Biochemist: The target is the Na+-translocating membrane potential-generating system MpsC domain-containing protein from Pleurocapsales: MNKKVIRTKEIENLLSQKIRDAYQDRLEHKLDKVSYKLFDHTLVVMLEGITTSPEKVLRNNDRIYLANQVREVIDNVMQSQIQEIIEEVFDIKVVDFLSDTTIDNNLTGAIAIFEFKPNSI

The starting nanobody, numbered sequentially like the target, is: QVQLQESGGGLVQPGGSLRLSCAASGSLFSISLTGWYRQTPGNQRELVATILRGGSANYADSLKGRFTISRENAENTVYLQMNSLKPEDTAIYYCKYIILSRGGELNPYWGQGTQVTVSS

Folding the sequences together gives this model.
Amino acid sequence: MNKKVIRTKEIENLLSQKIRDAYQDRLEHKLDKVSYKLFDHTLVVMLEGITTSPEKVLRNNDRIYLANQVREVIDNVMQSQIQEIIEEVFDIKVVDFLSDTTIDNNLTGAIAIFEFKPNSI
Amino acid sequence: QVQLQESGGGLVQPGGSLRLSCAASGSLFSISLTGWYRQTPGNQRELVATILRGGSANYADSLKGRFTISRENAENTVYLQMNSLKPEDTAIYYCKYIILSRGGELNPYWGQGTQVTVSS
Repeated sequence: MNKKVIRTKEIENLLSQKIRDAYQDRLEHKLDKVSYKLFDHTLVVMLEGITTSPEKVLRNNDRIYLANQVREVIDNVMQSQIQEIIEEVFDIKVVDFLSDTTIDNNLTGAIAIFEFKPNSI
Repeated sequence: QVQLQESGGGLVQPGGSLRLSCAASGSLFSISLTGWYRQTPGNQRELVATILRGGSANYADSLKGRFTISRENAENTVYLQMNSLKPEDTAIYYCKYIILSRGGELNPYWGQGTQVTVSS
């Protein structure tokens, strides 16, 4: 018996738009693609095209350590923005949030764990 | 399991106003996106407006300024205030709730629809 993966296009578009706006507003950077998968109490968000032009300049000029420091700051700032967007869109508290970026693949992955509450009333 | 109760439709003259409401009850865990859509005969449902719990709203471009969506979170009710109504606003209006279940499923629910007719 296969579990049905339900995909609501409105939510995908809304997440994509809000996350893209956050990258544009904070970094003046345009993402290539935003996608998500929701299962149980876990949301996975994938961002493609995350490497900014200044980072490419640093890496192309052998300033790898500095580029990595810039990436770390970007990821920390954007992590909080993504978490807030997720909480707003899904109307649920995120109790754990993990993210990391693979620069060579131009990809940030994020995992949000939703707060599970038993039926109380 | 989830019930939606729409109200507020009817017949109104051009230039008039109507306020639609849609209350959700039943097995609600987390209400994500809520909104209004409309449909004329022979056409697909089109977006009118959506709103998040925090009040962030989106509107179809042609309707912004005449229609206002709002949400009463304590009563799980969404409203659509329609002002300066025109004959082309005649349609069946549907509310839609997108709800996250306790099992982690994100499901859309539609109301049964309410007729809005703008005619002199």

Structural biologist: All structures and outcomes here come from comparing predicted complexes, not from measurement.

Biochemist: What does the first round, F29M+I98N+G104I in the binder, do?

Structural biologist: It is predicted to be damaging. Originally F29 rests against target I92, and I98 against target E10 and I11, while G104 grazes the surface. The variant has no reliable placement, and no single change can be blamed.

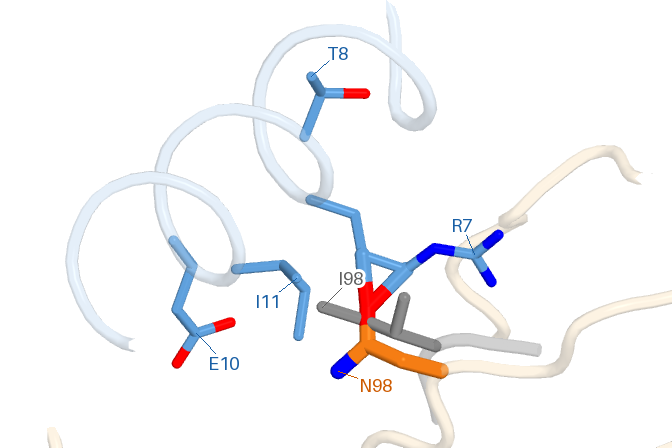
I98N near target E10 and I11, with the old side chain gray, the new one orange and target residues blue. Dashes in these pictures mark polar contacts in a single prediction; a bond that most other predictions lack is treated as absent in the text.

Biochemist: And I98H alone?

Structural biologist: Predicted binding is stronger, so this becomes the working design. Histidine keeps the contacts with target E10 and I11, perhaps suiting that partly charged, partly greasy patch. Binder Y37 and R102 gain packing against target E10 and P118, respectively.

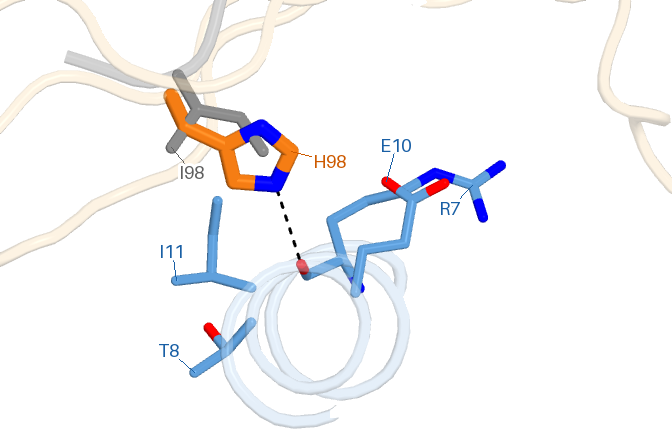
I98H beside target T8, E10 and I11.

Biochemist: What about S32A?

Structural biologist: It is predicted to be tolerated, but isn't kept. Alanine loses the hydrogen bond to the backbone of target V89 and only brushes that region, suggesting the bond is dispensable.

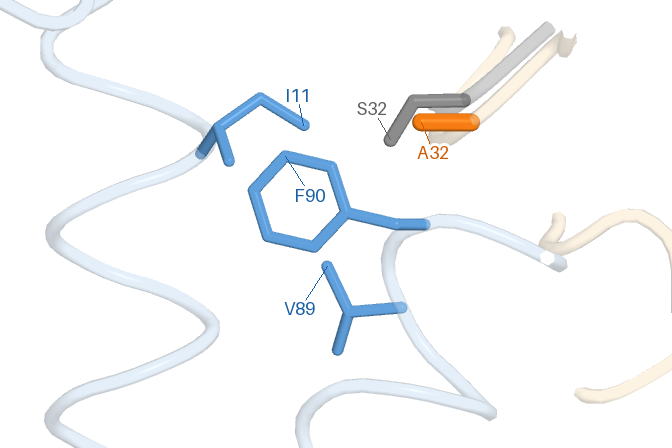
S32A near target I11, V89 and F90.

Biochemist: How does S30G+R102L+G103L fare?

Structural biologist: Predicted binding is weaker. Glycine gives up serine's hydrogen bonds to the target backbone at F90 and D91. Position 102 trades packing on target P118 for a backbone hydrogen bond to H41, and 103 stays peripheral. Losing serine may matter, but this round doesn't isolate it.

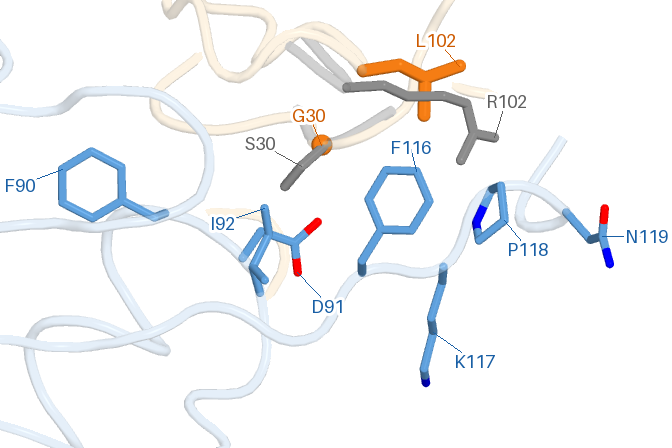
R102L and S30G with target F90, D91 and P118.

Biochemist: What happens with R102F?

Structural biologist: Predicted binding is about the same, and the working design stays. Arginine's packing against target P118 gives way to glancing contacts with H41, F116 and N119, while binder H98 picks up target T8.

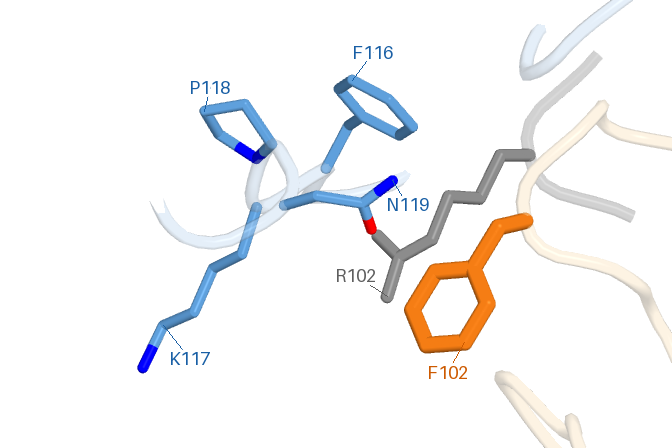
R102F near target F116, P118 and N119.

Biochemist: And S56N+L100M+R102F?

Structural biologist: This combination is predicted to be advantageous, and all three carry forward. N56 hydrogen-bonds to target E88, which serine hardly reaches. Flexible M100 extends leucine's contact with target F114 to the hydrophobic L38, F90 and I92. F102 meets target F116, and its backbone bonds to target H41. Since R102F alone is neutral, the gain probably needs at least one of the other changes.

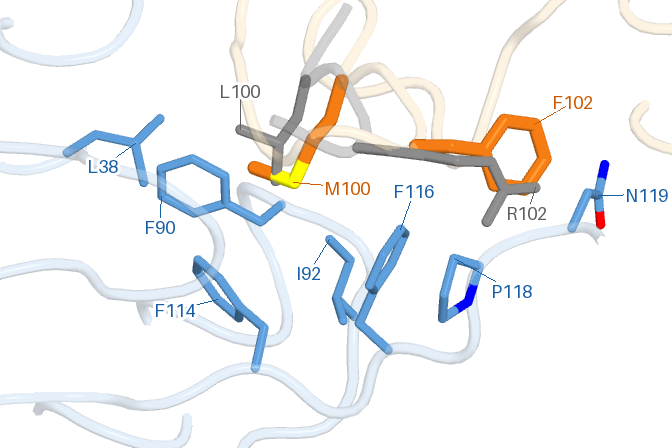
R102F and L100M among target L38, F90, I92, F114 and F116.

Biochemist: What does G104M do?

Structural biologist: Predicted binding is stronger, and the change is kept. Where glycine only skims the target, methionine lies against its D40, H41 and F114. Filling that space apparently outweighs the losses, which include binder M100's contact with target F114 and binder F102's bond to target H41.

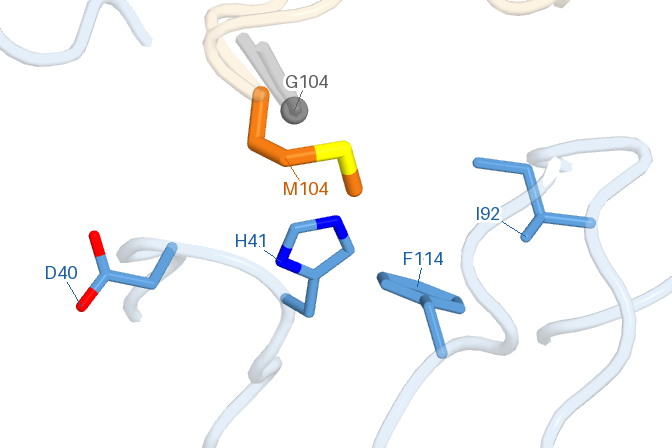
G104M beside target D40, H41 and F114.

Biochemist: How about N56D?

Structural biologist: It is predicted to be tolerated, without gain, so N56 stays. Aspartate replaces the hydrogen bond to target E88 with a salt bridge to target K18, but repulsion from nearby E88 may cancel the benefit.

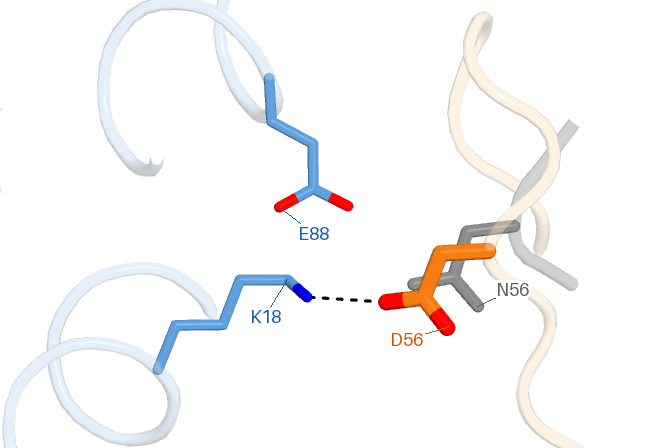
N56D with target K18 and E88.

Biochemist: And S30T?

Structural biologist: Predicted binding is far weaker, with no dependable arrangement of the complex. Serine bonds to the backbone of target F90 and nestles against I92, where threonine's extra methyl may not fit.

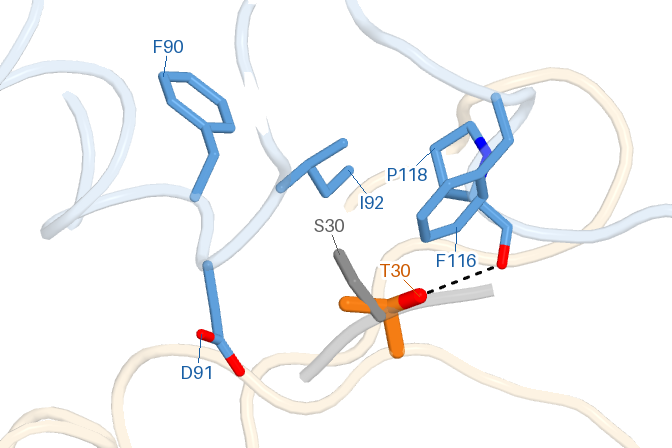
S30T near target F90, D91 and I92.

Biochemist: What comes of N56Q+M100F+L106W?

Structural biologist: That round is predicted to be severely damaging. Position 56 switches its hydrogen bond from target E88 to K18. F100 exchanges target F90 for F114, and W106 adds target L38 to I11 and F90. Binder L33 loses target E10 and L14, so the added bulk might shift the binder, though the contacts don't clearly explain so large a drop.

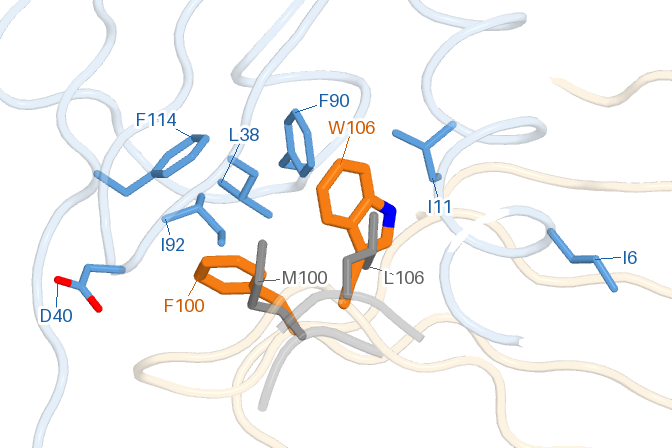
L106W and M100F among target I11, L38, F90, I92 and F114.

Biochemist: What about S32E?

Structural biologist: Much weaker binding is predicted, and the binder has no convincing placement. Alanine shows that the bond to target V89 can go, so glutamate's size or charge is the likelier problem beside this hydrophobic patch.

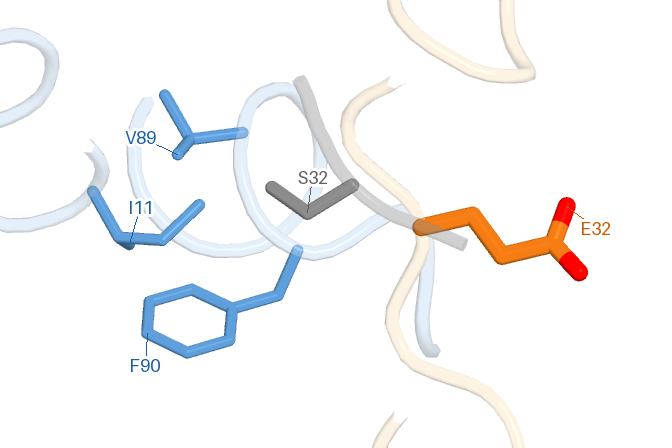
S32E near target I11, V89 and F90.

Biochemist: And L33T+L52Y+R53Y?

Structural biologist: Together they are predicted to be very damaging. In the working design, L33 covers target E10, I11 and L14, L52 meets target L14 and E88, and R53 forms a salt bridge with target D91. The changes reshape that face and remove its positive charge, but the variant's placement is uncertain and their effects can't be separated.

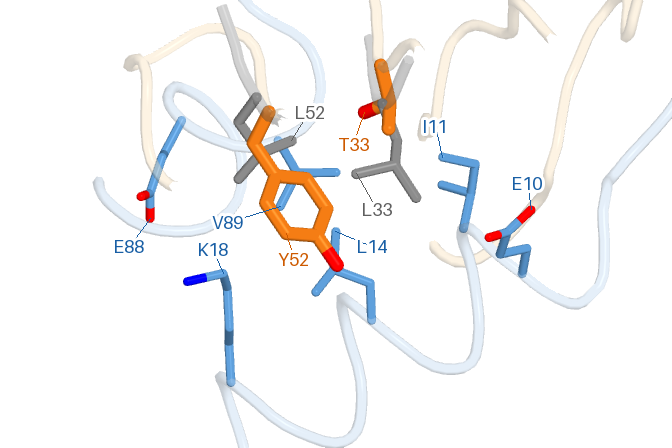
L52Y and L33T laid onto the working design's pose, near target E10, L14 and E88.

Biochemist: How does L28F+T50L+P108I turn out?

Structural biologist: Predicted binding is far weaker. Neither F28 nor L50 holds a consistent target contact, while I108 firms up proline's light touch on target T8. Binder S30 loses target I92, and binder N56 its bond to target E88. These shifts don't readily explain the size of the loss.

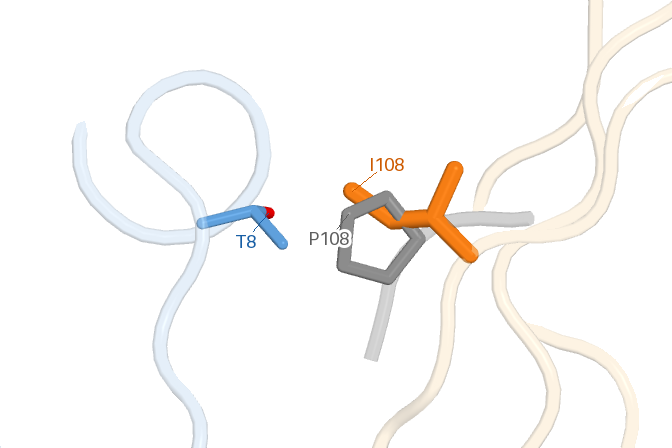
P108I beside target T8.

Biochemist: What does L33R do alone?

Structural biologist: It is predicted to be highly damaging, leaving no trustworthy pose. Leucine sits against the target helix at E10, I11 and L14. A long, charged side chain probably suits that largely hydrophobic spot poorly, despite the nearby glutamate.

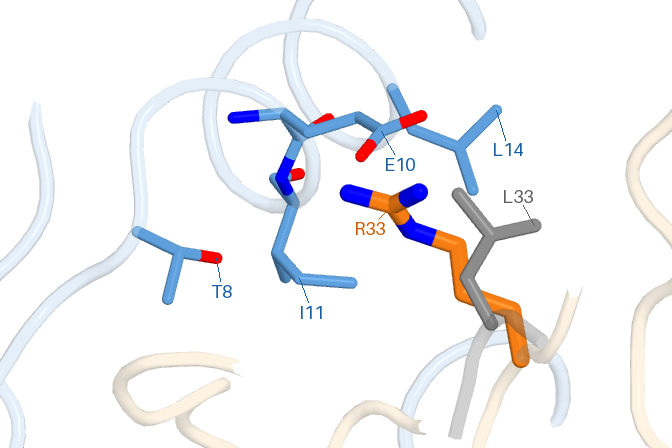
L33R laid onto the working design's pose, near target E10, I11 and L14.

Biochemist: And F29K+S32I+F102S?

Structural biologist: Predicted binding is much weaker. Beforehand, these binder positions engage target I92, the V89 backbone and N119, respectively; afterwards, no placement is reliable. Crowding at 32 would fit the alanine and glutamate results, but the other changes could contribute.

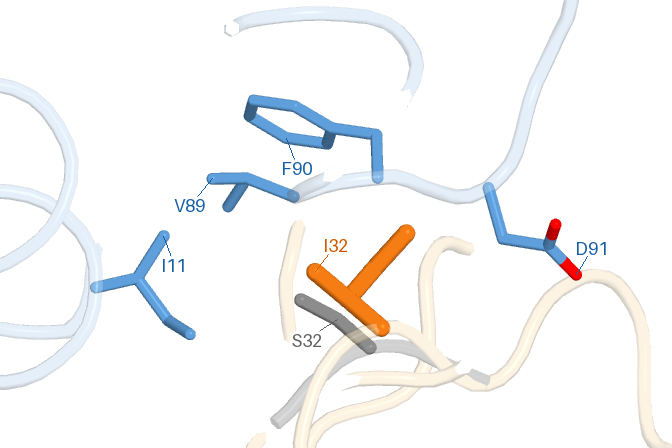
S32I laid onto the working design's pose, near target I11, V89 and F90.

Biochemist: What about F29R?

Structural biologist: This change is predicted to be advantageous and is kept. Arginine preserves phenylalanine's contact with target I92, adds packing against K117 and hydrogen-bonds to the target backbone at E115. Its hydrocarbon stem plausibly stands in for the ring while its polar tip reaches a new partner.

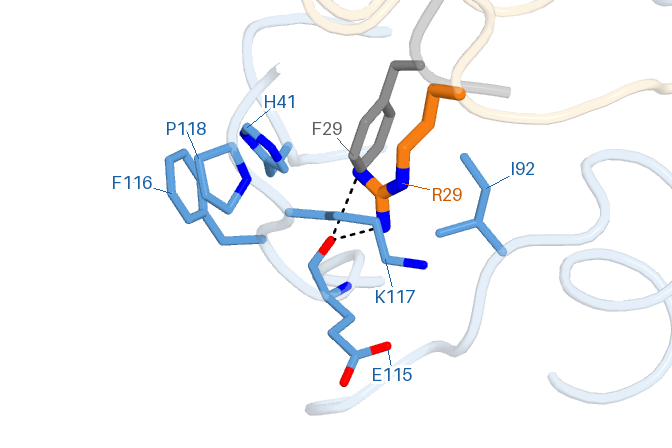
F29R with target I92, E115 and K117.

Biochemist: Which design is best overall?

Structural biologist: The one carrying F29R+S56N+I98H+L100M+R102F+G104M. Its predicted binding is far stronger than the start's, with a confidently modelled interface: QVQLQESGGGLVQPGGSLRLSCAASGSLRSISLTGWYRQTPGNQRELVATILRGGNANYADSLKGRFTISRENAENTVYLQMNSLKPEDTAIYYCKYHIMSFGMELNPYWGQGTQVTVSS

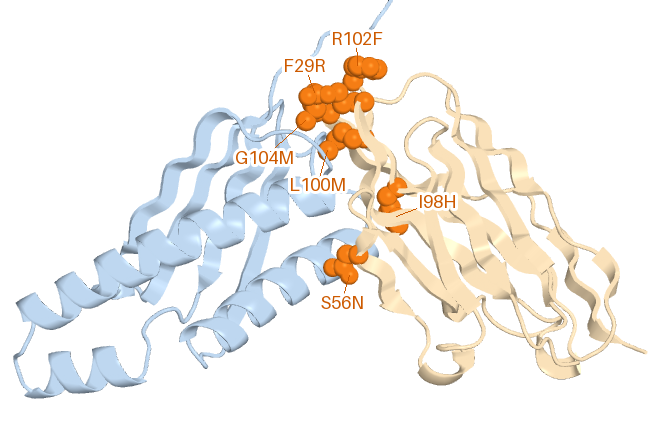
The final complex, with the target pale blue, the binder pale orange and changed side chains as orange spheres.

Biochemist: So what does this target want from a binder?

Structural biologist: The predictions favor hydrophobic packing supported by polar contacts. Binder L33, L52 and L106 cover target I11, L14, V89 and F90, while methionines at 100 and 104 reach target L38, I92 and F114, with binder F102 alongside. Binder Y37, K96 and H98 surround target E10, though the first two are never varied. Binder R53 pairs with target D91, and N56 with target E88, while binder R29 and S30 bond to the target backbone.

They also favor keeping serine at 30, a small side chain at 32 and leucine at 33. Avoid threonine at 30 and large charged residues at 32 or 33, and be wary of aromatics at both 100 and 106, although that warning rests on one combined round.